# Fitting a minibinder to a four-helix bundle

The site on this four-helix bundle protein from Chloroflexota mixes aromatic and aliphatic side chains with charged groups and exposed backbone. A binder had to cover the oily surface without stranding polar atoms away from water. Nothing was tested at the bench, so all structures and binding effects are a model's predictions.

Target: MAIGLEDLKVLKTAETICDSIYKKAEKWDEFAKDVVGRQIARSADSIGANIAESFGRFNFGEKLQFLYYSRGSLFETKYWLNRVRERGLMKADEVQGYALNLTSLARQLNAFASGLRTVRSEHPKNKPSAVREAAPEYIAANLDEIPDPLFSEDDINSLNR

Starting 93-residue minibinder: QEEDEEDEEDEEDDSENEEEFRKASQKFWIKAFNLVNSDDDNTEEDIKELKRFYKRVMELLDDDNEEERYDIKRFYEQVMKIIEEKRKEKEEQ

The predicted pose of the binder on its target:
Amino acid sequence: MAIGLEDLKVLKTAETICDSIYKKAEKWDEFAKDVVGRQIARSADSIGANIAESFGRFNFGEKLQFLYYSRGSLFETKYWLNRVRERGLMKADEVQGYALNLTSLARQLNAFASGLRTVRSEHPKNKPSAVREAAPEYIAANLDEIPDPLFSEDDINSLNR
Amino acid sequence: QEEDEEDEEDEEDDSENEEEFRKASQKFWIKAFNLVNSDDDNTEEDIKELKRFYKRVMELLDDDNEEERYDIKRFYEQVMKIIEEKRKEKEEQ
């Protein structure tokens, strides 16, 4: 009936991942929690927080920027998962399960970001024009910072490993 | 306590219209994203809802929102194209 953030499937996926990681990390000894747990819990929480922020923004450029931030958090979470595996804080199959979930999440974010980027790049205001006033460097920098697609095939394959 | 100028800016009306637009836009974006990323069959009811939310967003945009109209219309067209392509792929399998 009412549609809100709780109905956003990609956000539910992100929440499941970060809550599961949190529950694992809170069982580690105090040194592991302080050195690794804080980092991975924060980066995992940020994946969903940035998705929610994107959906709360009206402007297409702002939406894309927060999806970009979510991408950064996703890669950081994968970095820490690899450290967690190498340091024996999780079993390899547990880490692989998170990697598969992050891969699925990345594919969902790609589909959304691709649509937003295409529309934004094709908008008459953002296209080069002979009559356009001196273009702010701000606009050009925003387009160059967001990949198209948000995750490359190499990115996707690396998340599975 | 009191606004010094009643004509300065009609913030209450602008805030109320912005809030309704924000809510309507959020419904549209969430529905569009879920449909684009769904591997399940998209029902006719889901697509009908997306169209209804799109129309609502377009109703709330006034004539001075030309950039927003263009962006939202183009995005809606992209979503409908993706949905159609997914249906064709399933029919071929």

Mutations always refer to the binder. Each trial was built on, and compared with, the best design so far, called the working design.

## Helix 1 and its neighbours

Trial 1 combined I30K, F33V and I72W. In helix 1, Ile30 and Phe33 shared the target's Leu8 and Phe55; in helix 3, Ile72 grazed its Phe60. The set was predicted to weaken binding, and no reliable complex emerged. Putting a charge on a hydrophobic patch while shrinking a ring may have disrupted the packing.

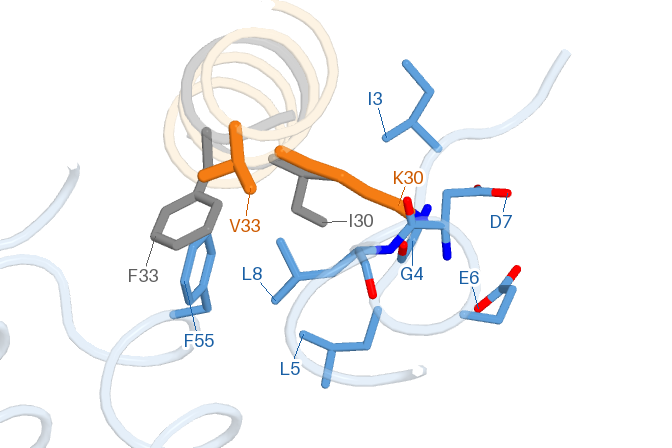
F33V and I30K near target Leu8 and Phe55, with the variant laid onto the earlier design's pose (old side chains gray, new ones orange, target residues blue). Here and below, any dashes link polar atoms that lie close in one sampled model; the text goes by what most predictions agree on, which may be fewer bonds.

Trial 2 introduced I30L, N34R and Y70F. Ile30 lay against the target's N-terminal segment, Asn34 hydrogen-bonded to its backbone at Asp7 and Lys9, and Tyr70 touched its His123 and Pro124. Predicted binding weakened, leaving the placement uncertain. Arginine may have been too long to reproduce asparagine's bonds.

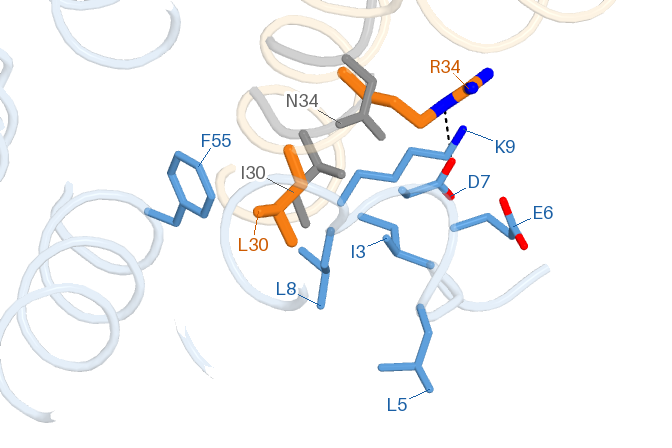
I30L and N34R beside target Asp7, Leu8 and Lys9.

Trial 3 paired Q26R with D71N. Gln26 brushed target Leu5 and Phe55, while Asp71 met target Phe60 and Val119 and hydrogen-bonded to His123. Predicted binding was essentially unchanged, so the starting design stayed. Arg26 grazed target Ile3 and Gly4, and Asn71 lost His123, suggesting that this hydrogen bond was dispensable.

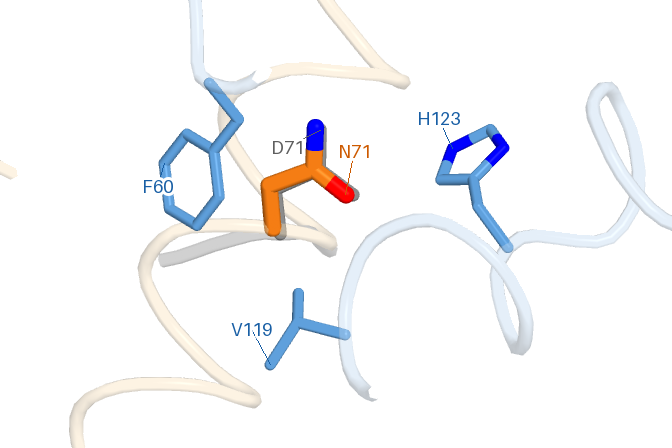
D71N beside target Phe60, Val119 and His123.

In trial 4, F33H, N34D and Q78E altered the ring on target Leu8, Val10, Phe55 and Phe112, the backbone-bonding amide, and a glutamine skimming target Val119. Weaker binding was predicted, without a dependable pose. Histidine is more polar than phenylalanine, and aspartate cannot donate asparagine's hydrogen bonds; either might have mattered.

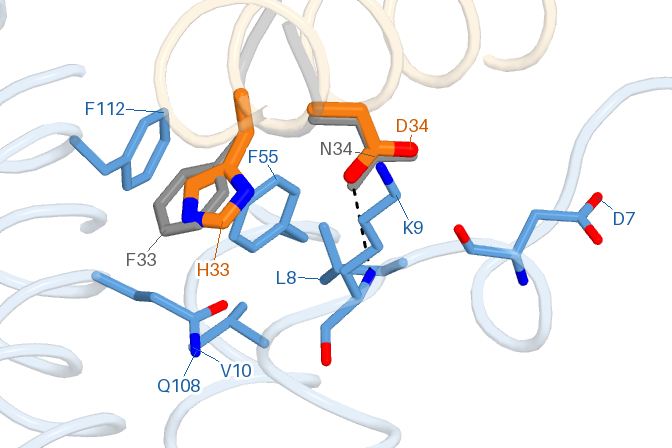
F33H and N34D near target Asp7, Lys9, Phe55 and Phe112.

## Helix 3 opposite target Val119 and His123

Trial 5 made R22E, Y70W and D71L. Arg22 had no lasting target contact, Tyr70 lay on target His123 and Pro124, and Asp71 sat against Phe60, Val119 and His123. Together these mutations were predicted to strengthen binding greatly, and all entered the working design. Glu22 remained off the interface, Trp70 added target Glu122, and Leu71 added Arg120 while giving up the hydrogen bond. A broader ring and a nonpolar replacement for a shielded charge probably suited this surface, although their contributions were not separated.

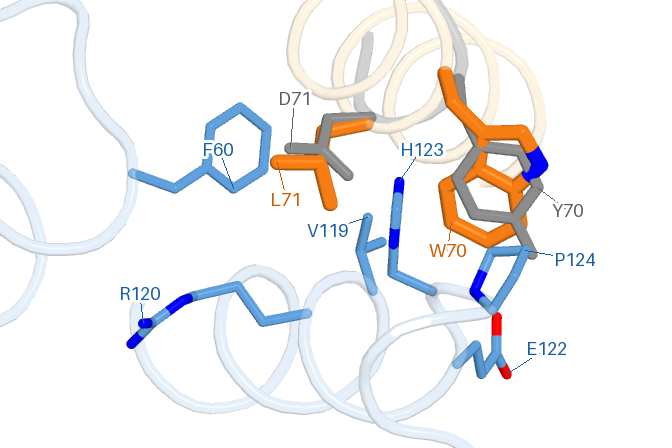
D71L and Y70W among target Phe60, Val119, Arg120, Glu122, His123 and Pro124.

Trial 6 joined Q26S to R74L. Gln26 lightly touched target Phe55 and its surroundings, whereas Arg74 rested on target Val119 and formed a salt bridge with Glu122. The pair was predicted to weaken binding sharply, and the binder could not be placed reliably. Leucine's lack of reach and charge was one possible cause.

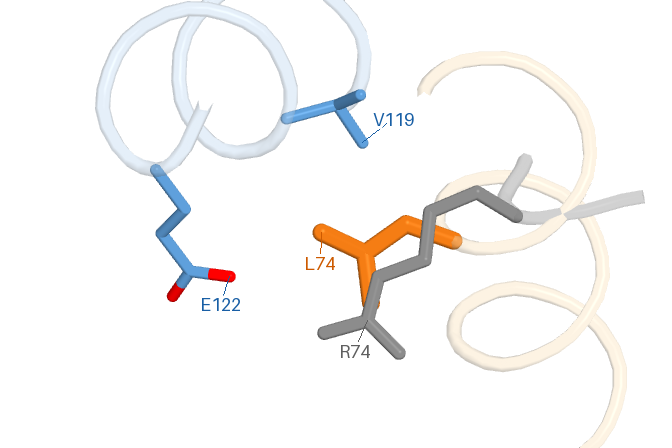
R74L beside target Val119 and Glu122.

## The hydrophobic faces of both helices

Trial 7 tested I30L, K31Q and Q78R. Ile30 covered target residues from Ile3 to Leu8, plus Phe55; Lys31 and Gln78 made glancing contacts near target Ile3 and Gly115, respectively. Predicted binding fell steeply. Gln31 and Arg78 settled against those residues, but Leu30 lost target Asp7 and binder Asn34 stopped packing on target Lys9. Leucine's different branching may have shifted helix 1.

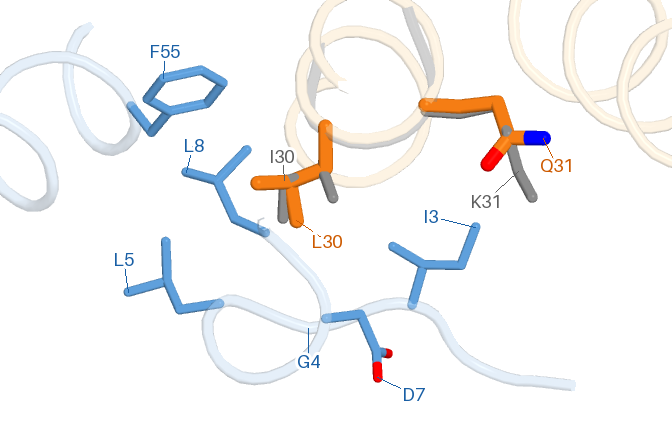
I30L and K31Q near target Ile3, Asp7, Leu8 and Phe55.

Trial 8 brought together F33L, E68Q and L71Y. Phe33 filled the patch around target Phe55 and Phe112, Glu68 touched target Phe58, and Leu71 lay between target Phe60 and His123. The variant was predicted to weaken binding. Gln68 gained a hydrogen bond to the target's Phe58 backbone and Tyr71 one to its Asn126, but Leu33 no longer reached Val10 or Gln108. The new bonds apparently failed to offset poorer packing.

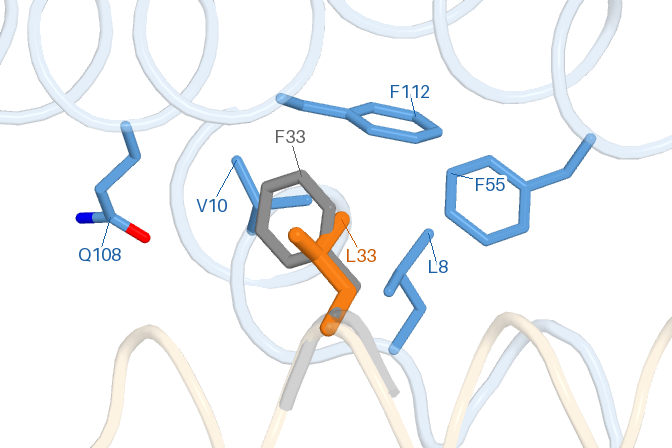
F33L among target Leu8, Val10, Phe55, Gln108 and Phe112.

Trial 9 comprised S15A, L71E and R74Q. Ser15 lay outside the interface, Leu71 and Arg74 shared target Val119, and Arg74 paired with Glu122. A large weakening of binding was predicted. Ala15 still made no steady contact, Glu71 lost target Arg120, and Gln74 lost the salt bridge. Binder Trp70 and Phe75 also shed contacts, suggesting that helix 3 had loosened.

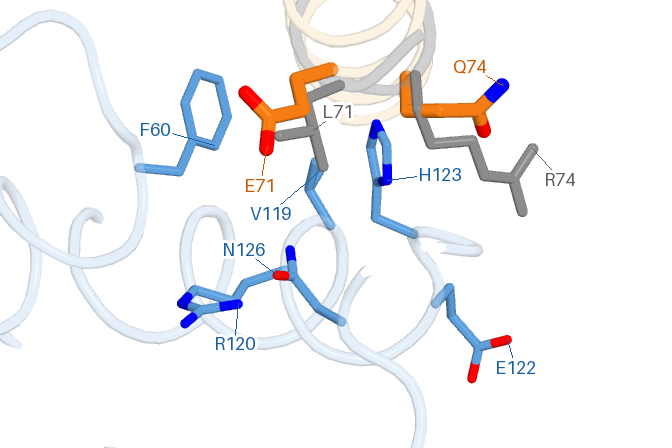
L71E and R74Q near target Phe60, Val119, Arg120 and Glu122.

Trial 10 coupled E49Q with F75L. Glu49, in helix 2, only skimmed target Ile3, while Phe75 nestled among target Phe60, Phe112, Gly115, Leu116 and Val119. The pair was predicted to weaken binding severely and gave no trustworthy pose. Leucine probably underfilled the space beside the target's glycine.

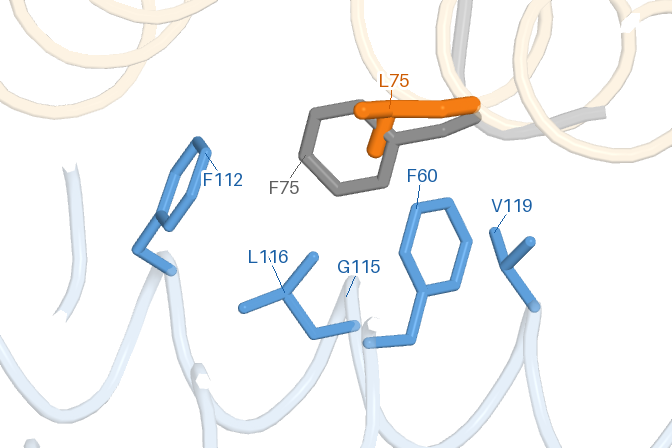
F75L among target Phe60, Phe112, Gly115, Leu116 and Val119.

Trial 11 used S25E and L71A. Ser25 grazed target Phe58, and Leu71 spanned target Phe60, Val119, Arg120 and His123. Predicted binding was much weaker. Glu25 rested on Phe58, but Ala71 retained only Phe60, suggesting that this position needed bulk as well as nonpolar character.

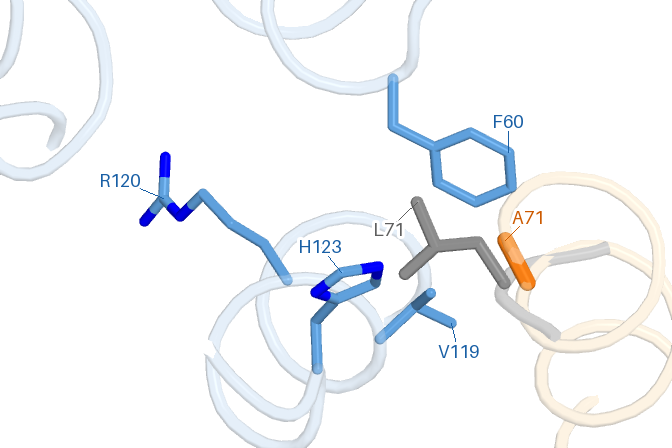
L71A near target Phe60, Val119, Arg120 and His123.

Trial 12 combined W29M and Q78L. Trp29 touched target Phe55, Phe60, Lys63, Phe112 and Leu116; Gln78 brushed target Gly115, Thr118 and Val119. The pair was predicted to strengthen binding and was carried forward. Met29 gave up Phe112 and Leu116, Leu78 lay against Gly115, and binder Trp70 reached Val119. Flexible methionine may have eased crowding, or leucine improved the nonpolar fit; the contacts alone did not explain the gain.

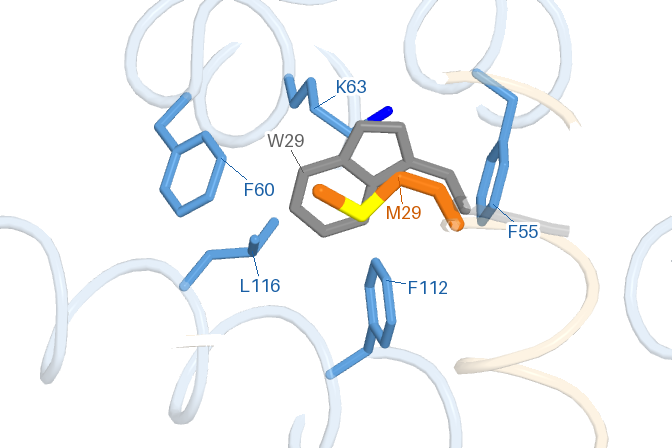
W29M among target Phe55, Phe60, Lys63, Phe112 and Leu116.

## The two ends of the interface

Trial 13 applied N34V and L71E, replacing the amide bonded to the target's Asp7 and Lys9 backbone and the leucine on its Phe60 and Val119. These changes were predicted to weaken binding drastically, with no well-defined complex. Valine's side chain cannot form hydrogen bonds, and glutamate probably paid a price for shedding water.

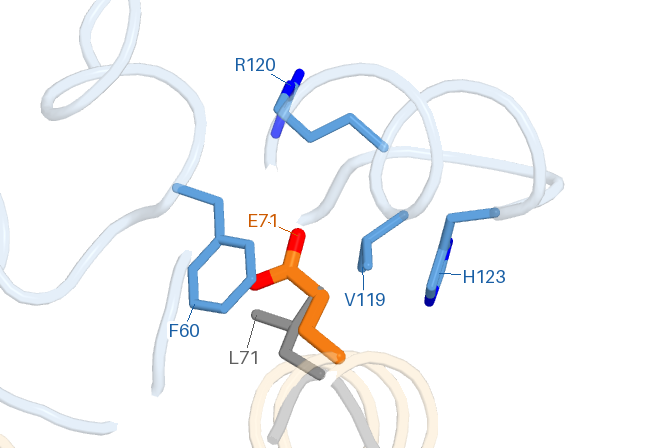
L71E beside target Phe60, Val119, Arg120 and His123.

Trial 14 paired N34Y with R74M. Asn34 still held the target backbone, while Arg74 now touched only target Val119. Predicted binding again dropped sharply, and the pose was unresolved. Tyrosine probably could not mimic the compact amide. Arg74's salt bridge was already absent, so its loss could not explain this result.

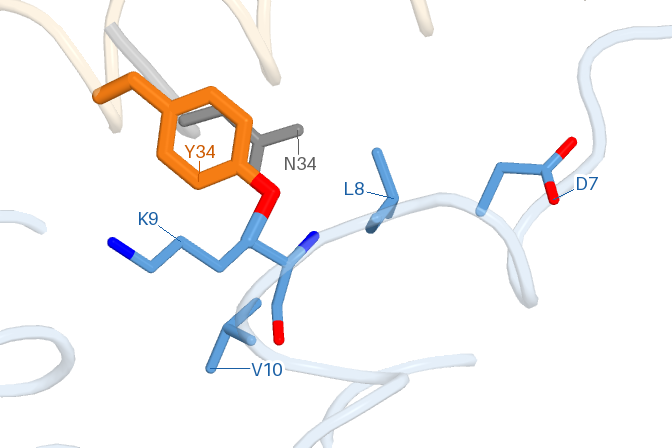
N34Y beside target Asp7, Leu8, Lys9 and Val10.

Trial 15 made I30V, E49Y and E67K. Ile30 covered the target's N-terminal segment and Phe55, Glu49 grazed its Met1 and Ile3, and Glu67 touched its His123. Little change in binding was predicted, and the working design was kept. Val30 retained target Asp7, Leu8 and Phe55, Tyr49 had no persistent contact, and Lys67 stayed on His123. Valine shares isoleucine's beta branch, which may have preserved the contacts that mattered.

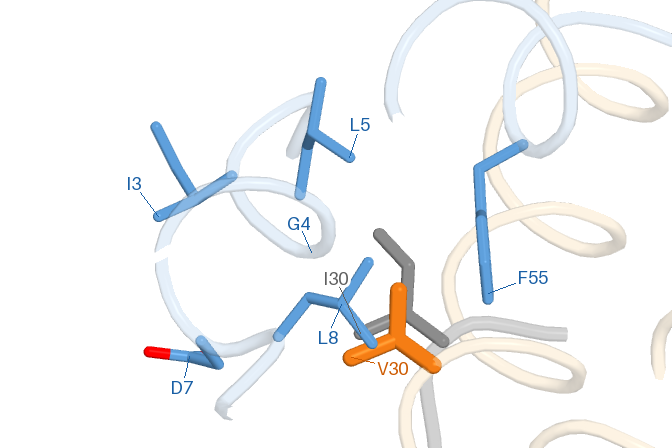
I30V near target Ile3, Gly4, Leu5, Asp7, Leu8 and Phe55.

## What this target wants

The best design came from trial 12 and carried R22E, W29M, Y70W, D71L and Q78L. Its interface was modelled with confidence, and it was predicted to bind far more strongly than the starting design.

Final sequence: QEEDEEDEEDEEDDSENEEEFEKASQKFMIKAFNLVNSDDDNTEEDIKELKRFYKRVMELLDDDNEEERWLIKRFYELVMKIIEEKRKEKEEQ

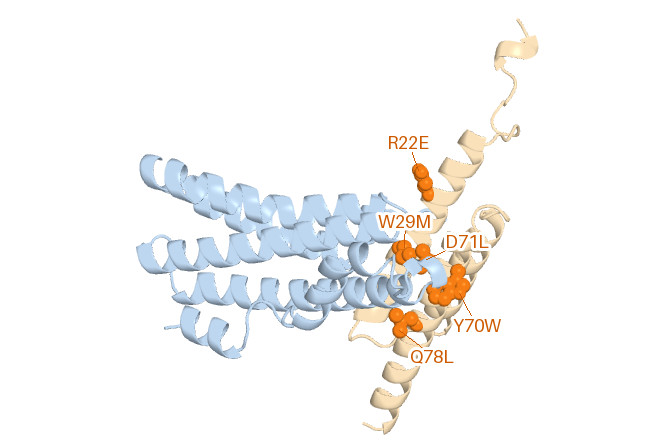
The final complex, with the target pale blue, the binder pale orange and side chains that differ from the start as orange spheres.

Because mutations came in groups, preferences at single positions remain inferences. On binder helix 1, the predictions favored phenylalanine at 33 against target Phe55 and Phe112, a beta-branched hydrophobic residue at 30, and asparagine at 34 to bond with the target backbone. Methionine at 29 was favored together with leucine at 78.

On helix 3, they favored phenylalanine at 75 beside target Gly115, leucine at 71 against Phe60 and Val119, tryptophan at 70 over His123 and Pro124, and keeping arginine at 74. They argued against shrinking either phenylalanine, replacing Asn34, putting lysine or leucine at 30, placing an acid or alanine at 71, and trading hydrophobic fit for extra hydrogen bonds.